The target is the ComN-like post-transcriptional regulator from Lottiidibacillus patelloidae.

Target sequence: MIKGGYMLEQNMAVWKERALPVITSKLEELHMLGYERATVDEIWKVVLKKRKKKTEEPLMHDLINDILRVTPTDYMNWLTTEAITNDDWMSTFEDFKKEN

Starting minibinder: MSLKEKIKRRRKKMILIILLIILEEAIEIYRQIGKAEAIDVDAVRKEVSKLADDDDDEVIKEIEKLIKEIPKAKKLEELEKAYKKAKKLKKELD

All structures and binding changes described here are computed predictions, not laboratory measurements.

## Mutant 1

Q: The binder's Ile21 rests against target Met60 and Ile64, its Glu24 forms a salt bridge with target Arg18, and its Gln32 hydrogen-bonds to the backbone of target Met7. What do Ile21Glu, Glu24Met and Gln32Met do together?

A: Computed binding drops sharply, and the binder can no longer be placed reliably. Putting a charge against hydrophobic side chains and removing a salt bridge could both contribute.

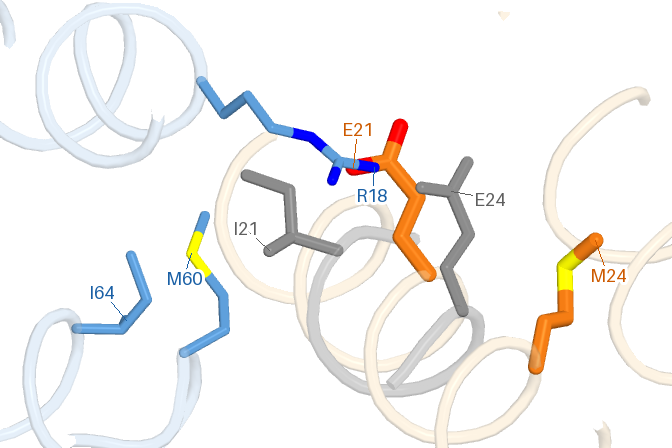
Ile21Glu and Glu24Met near target Arg18, Met60 and Ile64, with old side chains gray, new ones orange and target residues blue. The close-ups each come from a single predicted structure, whose polar contacts are dashed; a bond that most other predictions lack is treated as absent in the text.

## Mutant 2

Q: Binder Ile22 only grazes target His61 and Ile64. Does trimming it with Ile22Val matter?

A: The mutation is predicted to be neutral and is not kept. Valine still brushes target His61, so the missing methyl group probably contributes little.

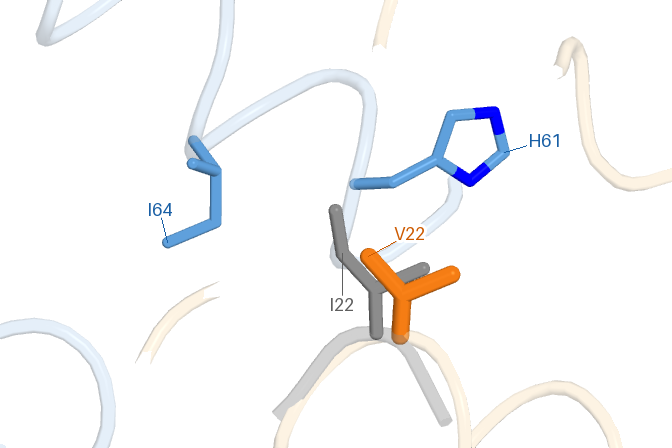
Ile22Val beside target His61 and Ile64.

## Mutant 3

Q: Binder Glu24 pairs with target Arg18, while Ile39, in a binder loop, leans on target His61. How do Glu24Tyr and Ile39Tyr fare?

A: The pair is expected to reduce affinity. No dependable bound arrangement emerges, leaving the lost charge pair and a bulkier loop as possible causes.

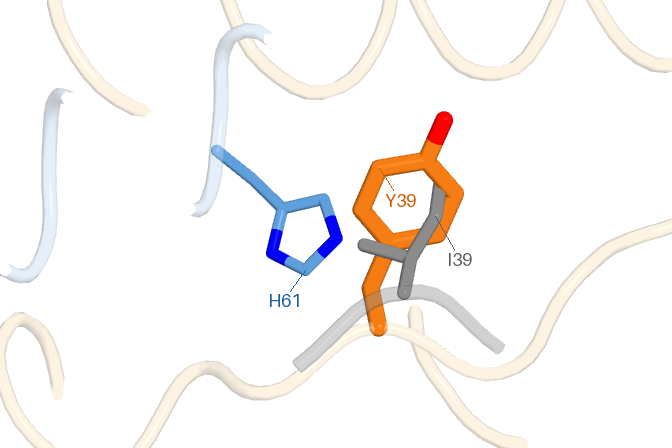
Ile39Tyr beside target His61.

## Mutant 4

Q: Ala43, in the binder's second helix, contacts target Leu68. What happens with Ala43Gly?

A: Computed binding holds about level, and the working design stays unchanged. Glycine makes only faint contact with target Asn65, suggesting that alanine's methyl group is dispensable.

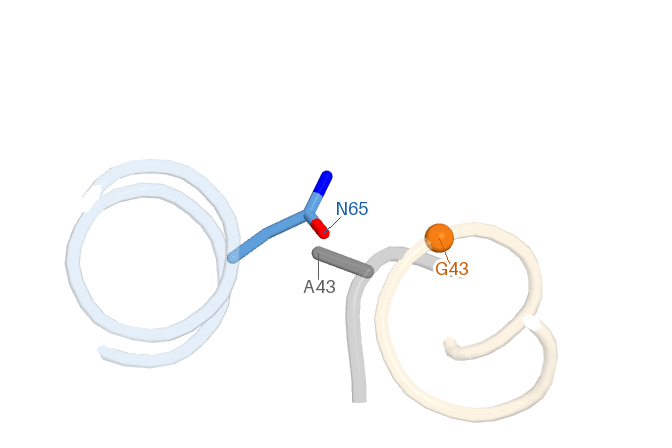
Ala43Gly near target Asn65, with the old binder laid onto the new pose.

## Mutant 5

Q: In the same helix, binder Asp42 and Val44 lightly touch target Arg69 and Leu68, respectively. What about Asp42Trp with Val44Met?

A: This mutant is predicted to be strongly deleterious. The larger side chains may not fit, but without a trustworthy model of the complex that remains a guess.

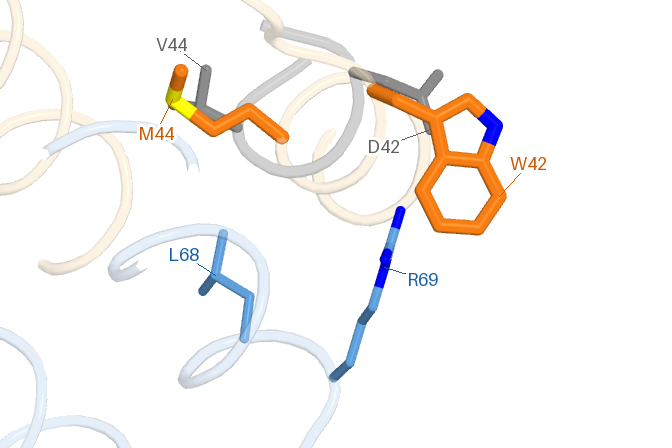
Val44Met and Asp42Trp near target Leu68 and Arg69.

## Mutant 6

Q: Glu24Trp replaces the binder glutamate that pairs with target Arg18. What does an aromatic ring do here?

A: It comes out behind in the prediction. Tryptophan hardly reaches the arginine, and binder Glu25 loses a hydrogen bond to target His61. Contacts gained elsewhere apparently cannot replace the salt bridge, which fits the earlier mutants that removed this glutamate.

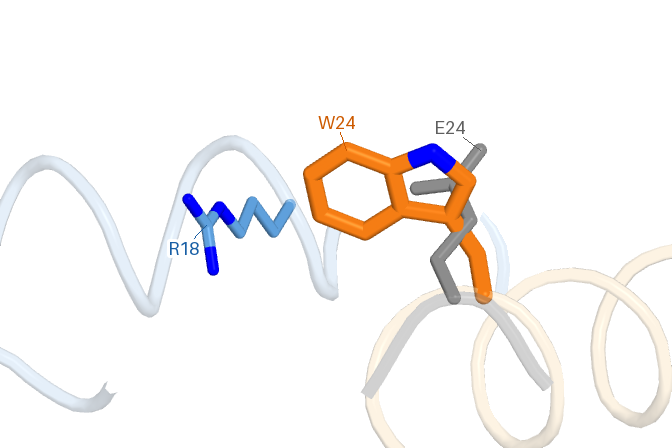
Glu24Trp beside target Arg18.

## Mutant 7

Q: Binder Glu25 lies against target Leu59 and hydrogen-bonds to target Met60 and His61. Binder Asp40 pairs with target Arg69 and bonds through its backbone to target His61 and Asn65. What follows from Glu25Gly and Asp40Asn?

A: The combination is predicted to be neutral and is not adopted. Glycine gives up nearly all contact, while asparagine keeps the backbone bonds. The binder shifts, and a new salt bridge from its Glu28 to target Arg18 may help compensate.

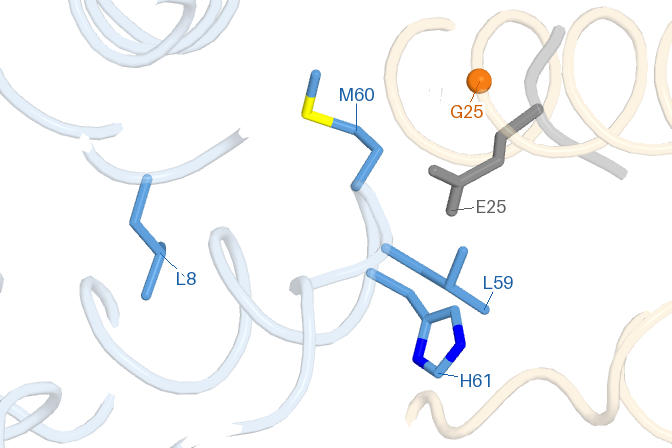
Glu25Gly among target Leu8, Leu59, Met60 and His61.

## Mutant 8

Q: Ile18, in the binder's first helix, sits against target Val22, Ile64 and Leu68. How does Ile18Val compare?

A: Computed binding goes up greatly, and this becomes the working design. Valine touches the same hydrophobic patch, while binder Met14 and Leu51 now reach target Leu68 and binder Ile22 meets target Ile64. The smaller side chain probably lets its neighbours settle closer.

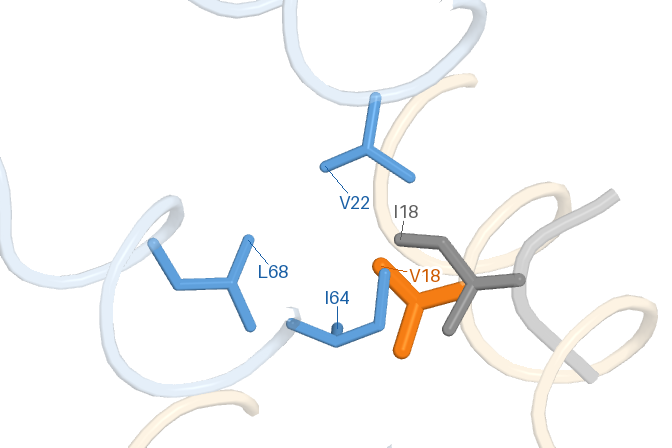
Ile18Val against target Val22, Ile64 and Leu68.

## Mutant 9

Q: Binder Ile7 contacts target Leu33, and binder Ala43 now just skims target Asn65. What do Ile7Leu and Ala43Gly bring?

A: They are predicted to be beneficial, and both join the working design. Leucine reaches target Met32 as well as Leu33, and binder Arg10 gains a hydrogen bond to target Ser25. Ala43Gly alone was neutral in the starting design, so leucine's fit is the likelier cause, though it is not tested separately.

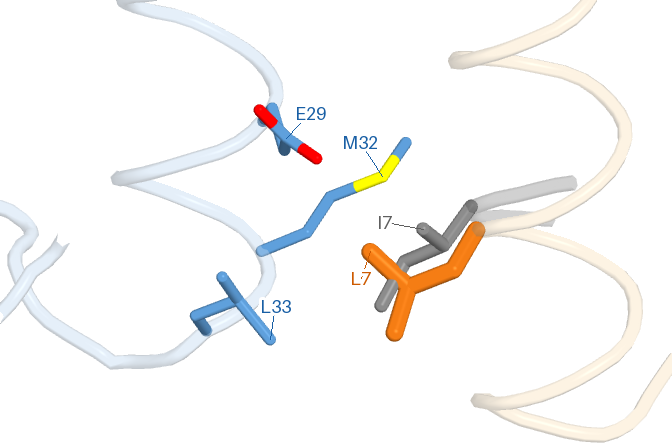
Ile7Leu near target Glu29, Met32 and Leu33.

## Mutant 10

Q: Binder Arg11 makes a salt bridge with target Glu29, and binder Ala38 grazes target Leu59 and His61. What is the effect of Arg11Leu with Ala38Asn?

A: The mutant comes out far behind in the prediction. Leucine finds no lasting partner, asparagine only brushes target His61, and the binder shifts. Losing the charge pair plausibly explains part of the decline.

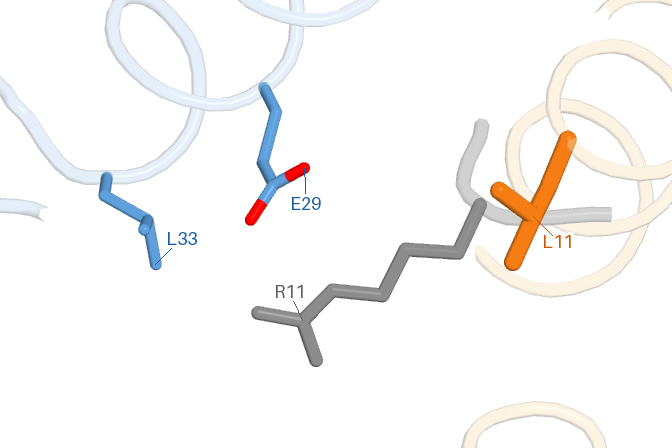
Arg11Leu near target Glu29 and Leu33.

## Mutant 11

Q: In the working design, binder Glu28 forms a salt bridge with target Arg18. What does Glu28Tyr do?

A: It is expected to reduce affinity substantially. Tyrosine lies against target Tyr6 instead, and binder Glu25 and Ile39 lose their packing against target His61. An aromatic contact seems a poor substitute for the charge pair.

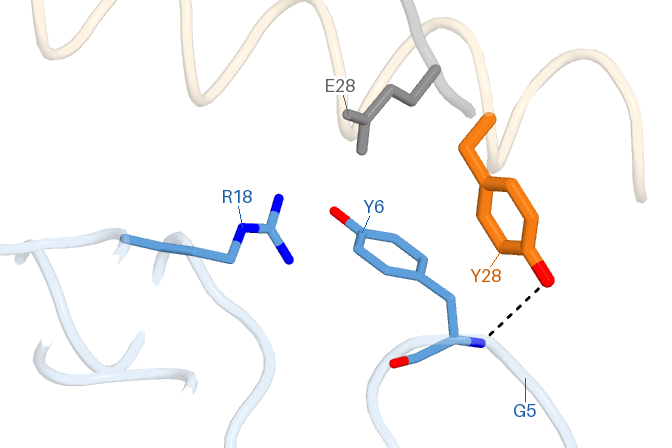
Glu28Tyr with target Gly5, Tyr6 and Arg18.

## Mutant 12

Q: Binder Met14 touches target Ser25, Lys26, Glu29 and Leu68; binder Ile21 touches target Pro21, Met60 and Ile64; and binder Glu25 hydrogen-bonds to target Met60 and His61. How do Met14Gln, Ile21Val and Glu25Asp fare?

A: Computed binding falls steeply. Glutamine hydrogen-bonds to target Glu29, but valine loses target Pro21 and aspartate makes none of glutamate's hydrogen bonds. Shortening two neighbouring side chains may loosen the fit, though no single mutation can be blamed.

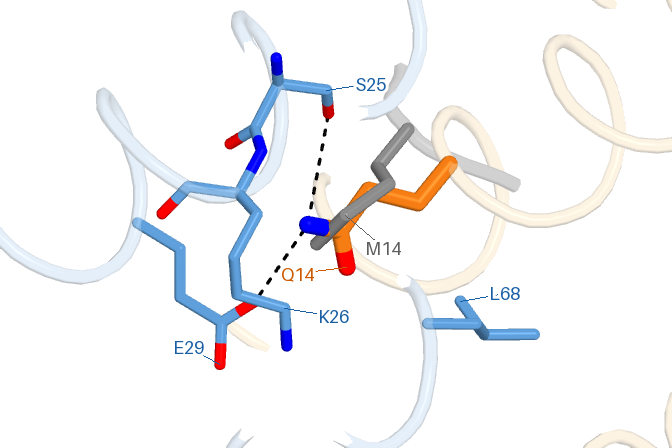
Met14Gln among target Ser25, Lys26, Glu29 and Leu68.

## Mutant 13

Q: Binder Arg10 hydrogen-bonds to target Ser25, pairs with target Glu28 and lies along target Glu29 and Met32. What if Arg10Val accompanies Met14Gln, which replaces the methionine between target Ser25 and Leu68?

A: The pair is predicted to be harmless but is not kept. Valine preserves arginine's packing, and glutamine hydrogen-bonds to target Ser25, Lys26 and Glu29. Those bonds may offset the lost polar contacts.

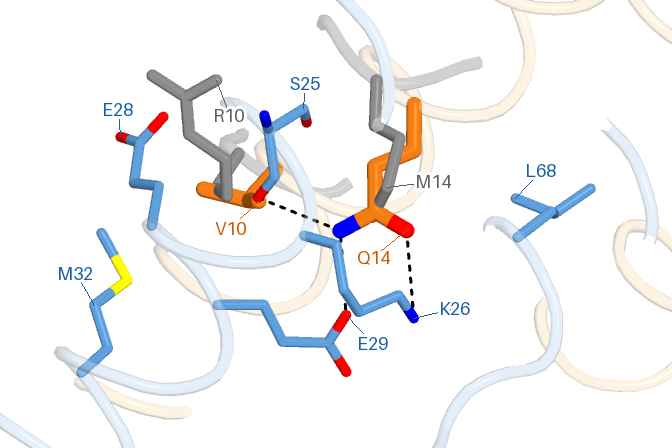
Met14Gln and Arg10Val near target Ser25, Lys26, Glu28, Glu29 and Met32.

## Mutant 14

Q: Binder Arg10 pairs with target Glu28, while the backbones of binder Asp40 and Val44 bond to target His61 and Asn65, respectively. What about Arg10Val, Asp40Ser and Val44Met?

A: Computed binding hardly moves, so the working design stands. Serine and methionine make only glancing contacts, while the new valine sits against target Glu28, Glu29 and Met32. Binder Lys6 also reaches that target methionine, perhaps balancing the losses.

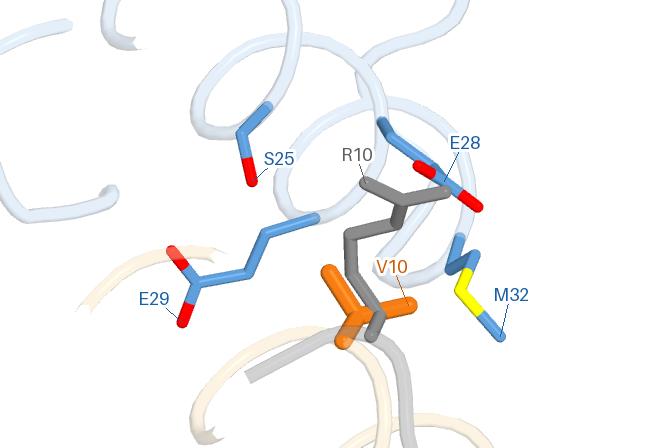
Arg10Val near target Ser25, Glu28, Glu29 and Met32.

## Mutant 15

Q: Binder Val18 occupies the hydrophobic patch, binder Glu25 bonds to target Met60 and His61, and binder Glu28 pairs with target Arg18. What comes of Val18Met, Glu25Trp and Glu28Tyr?

A: They are predicted to be very harmful. The binder shifts: methionine misses target Ile64, tryptophan meets target Trp15, Arg18 and Met60, and tyrosine finds target Ile2. Glu28Tyr causes a large drop alone, so the cost of the other two is unclear.

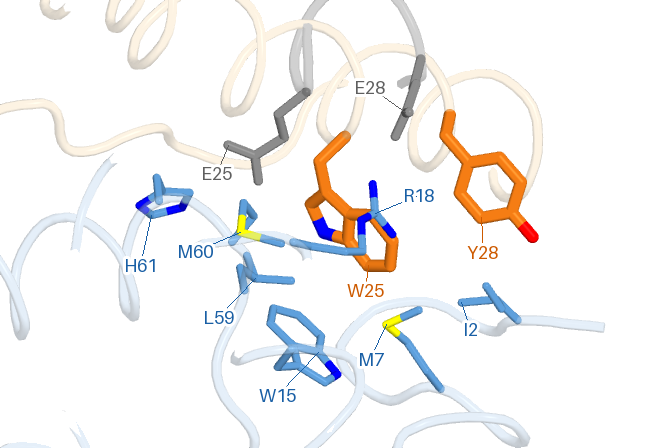
Glu25Trp and Glu28Tyr near target Ile2, Trp15, Arg18, Met60 and His61.

## Mutant 16

Q: Binder Leu7 covers target Met32 and Leu33, binder Met14 spans target Ser25, Lys26, Glu29 and Leu68, and binder Glu47 pairs with target Arg69. How do Leu7Lys, Met14Val and Glu47Thr compare?

A: Computed binding goes down markedly. Lysine scarcely touches target Met32, valine retains only target Ser25, and threonine trades the salt bridge for a hydrogen bond to target Asn65. Thinner packing along the first helix is one likely contributor.

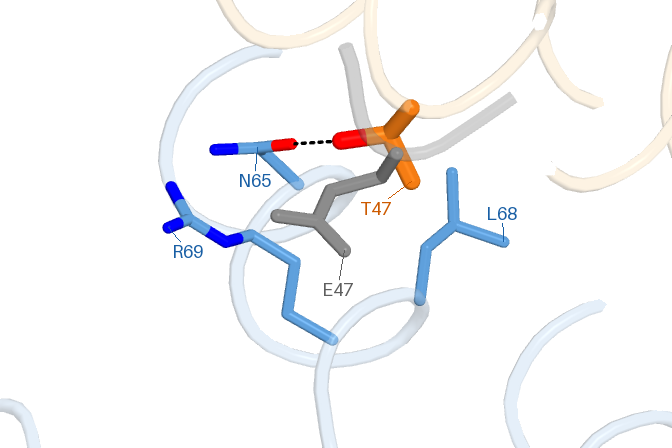
Glu47Thr beside target Asn65, Leu68 and Arg69.

## Mutant 17

Q: Binder Leu3 grazes target Met32, binder Arg10 engages target Ser25, Glu28, Glu29 and Met32, and binder Lys46 has no consistent target partner. What do Leu3Phe, Arg10Val and Lys46Tyr do?

A: They are expected to enhance affinity, and all three enter the working design. Phenylalanine and valine both press against target Met32, binder Lys13 takes over the salt bridge to target Glu28, and tyrosine makes no lasting contact. Fuller cover of the methionine is a plausible reason, although no mutation is isolated.

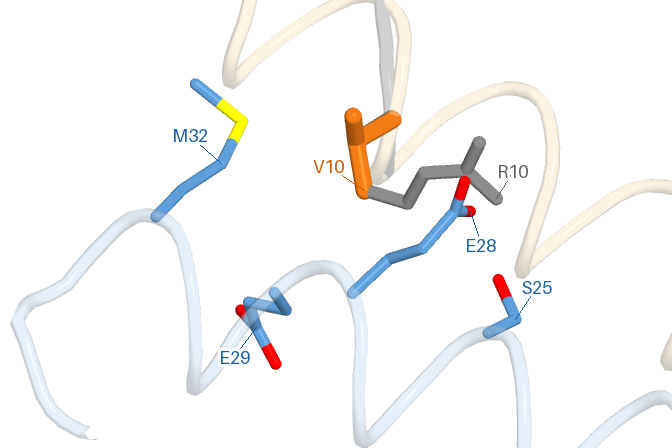
Arg10Val beside target Ser25, Glu28, Glu29 and Met32.

## Mutant 18

Q: Binder Arg11 still pairs with target Glu29. What does Arg11Leu do by itself?

A: It is predicted to be deleterious. Leucine touches the glutamate but cannot complement its charge, and the bridge from binder Lys13 to target Glu28 also disappears. This acidic stretch appears to favor positive partners.

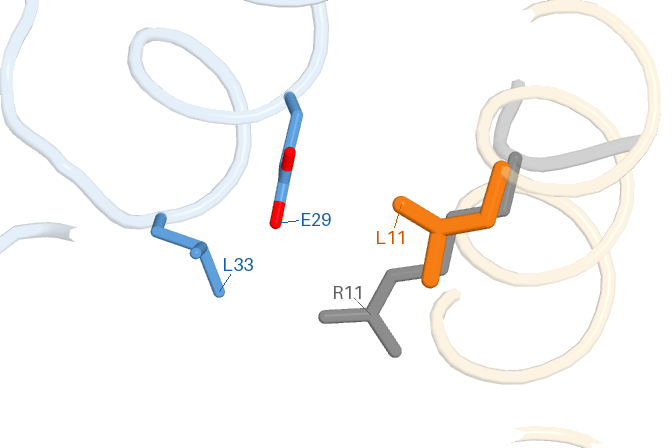
Arg11Leu beside target Glu29 and Leu33.

## Mutant 19

Q: Binder Val18 nestles against target Val22, Ile64 and Leu68. What happens with Val18Ala?

A: The mutation is predicted to be neutral, and valine stays. Alanine loses target Ile64, but binder Ile22 picks up that contact, which may explain why so small a residue is tolerated.

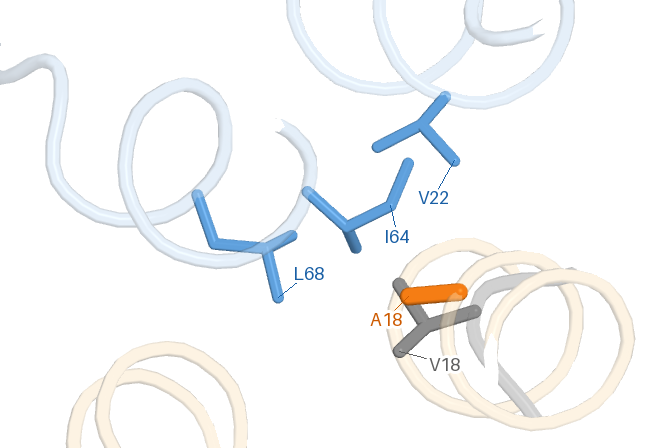
Val18Ala against target Val22, Ile64 and Leu68.

## The resulting design

The best design overall is mutant 17, which comes out far ahead of the start in the prediction and has a confidently modelled interface. It carries Leu3Phe, Ile7Leu, Arg10Val, Ile18Val, Ala43Gly and Lys46Tyr.

Final sequence: MSFKEKLKRVRKKMILIVLLIILEEAIEIYRQIGKAEAIDVDGVRYEVSKLADDDDDEVIKEIEKLIKEIPKAKKLEELEKAYKKAKKLKKELD

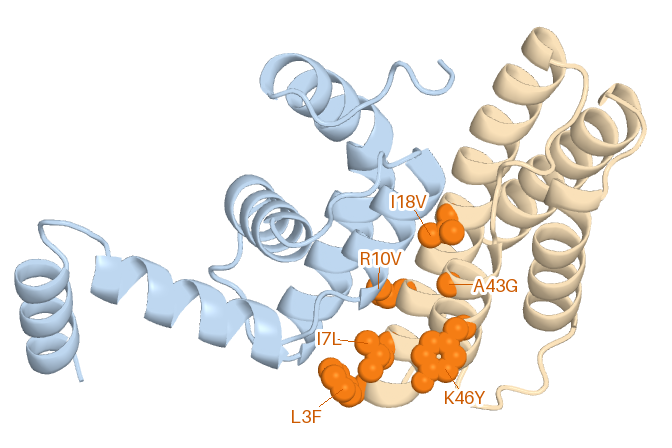
The final complex, with the target pale blue, the binder pale orange and side chains that differ from the start as orange spheres.

## What this target wants

The predictions favor a binder whose first helix lays a hydrophobic stripe along the target. At its centre, binder position 18 suits a small nonpolar side chain facing target Val22, Ile64 and Leu68: valine does much better than isoleucine, and alanine about matches valine. Binder Met14 and Ile21 pack on either side, while binder Phe3, Leu7 and Val10 gather around target Met32.

Beside that stripe, the predictions favor complementary charges: binder Arg11 for target Glu29, and glutamates at binder positions 24 and 28 near target Arg18, although neither glutamate shows a steady salt bridge in the final model. Binder Glu25 and the backbone of binder Asp40 hydrogen-bond to target His61, but each contact is lost in a neutral mutant, so they look more negotiable. The second helix adds binder Val44 against target Asn65 and binder Glu47 against target Leu68 and Arg69.

The clearest thing to avoid is trading the charges at binder positions 11, 24 or 28 for hydrophobic or aromatic side chains, since each such single mutation lowers computed binding. With less certainty, because the mutations come in groups, the predictions also disfavor charges at binder positions 7 and 21 and a bulky ring at binder position 39 or 42.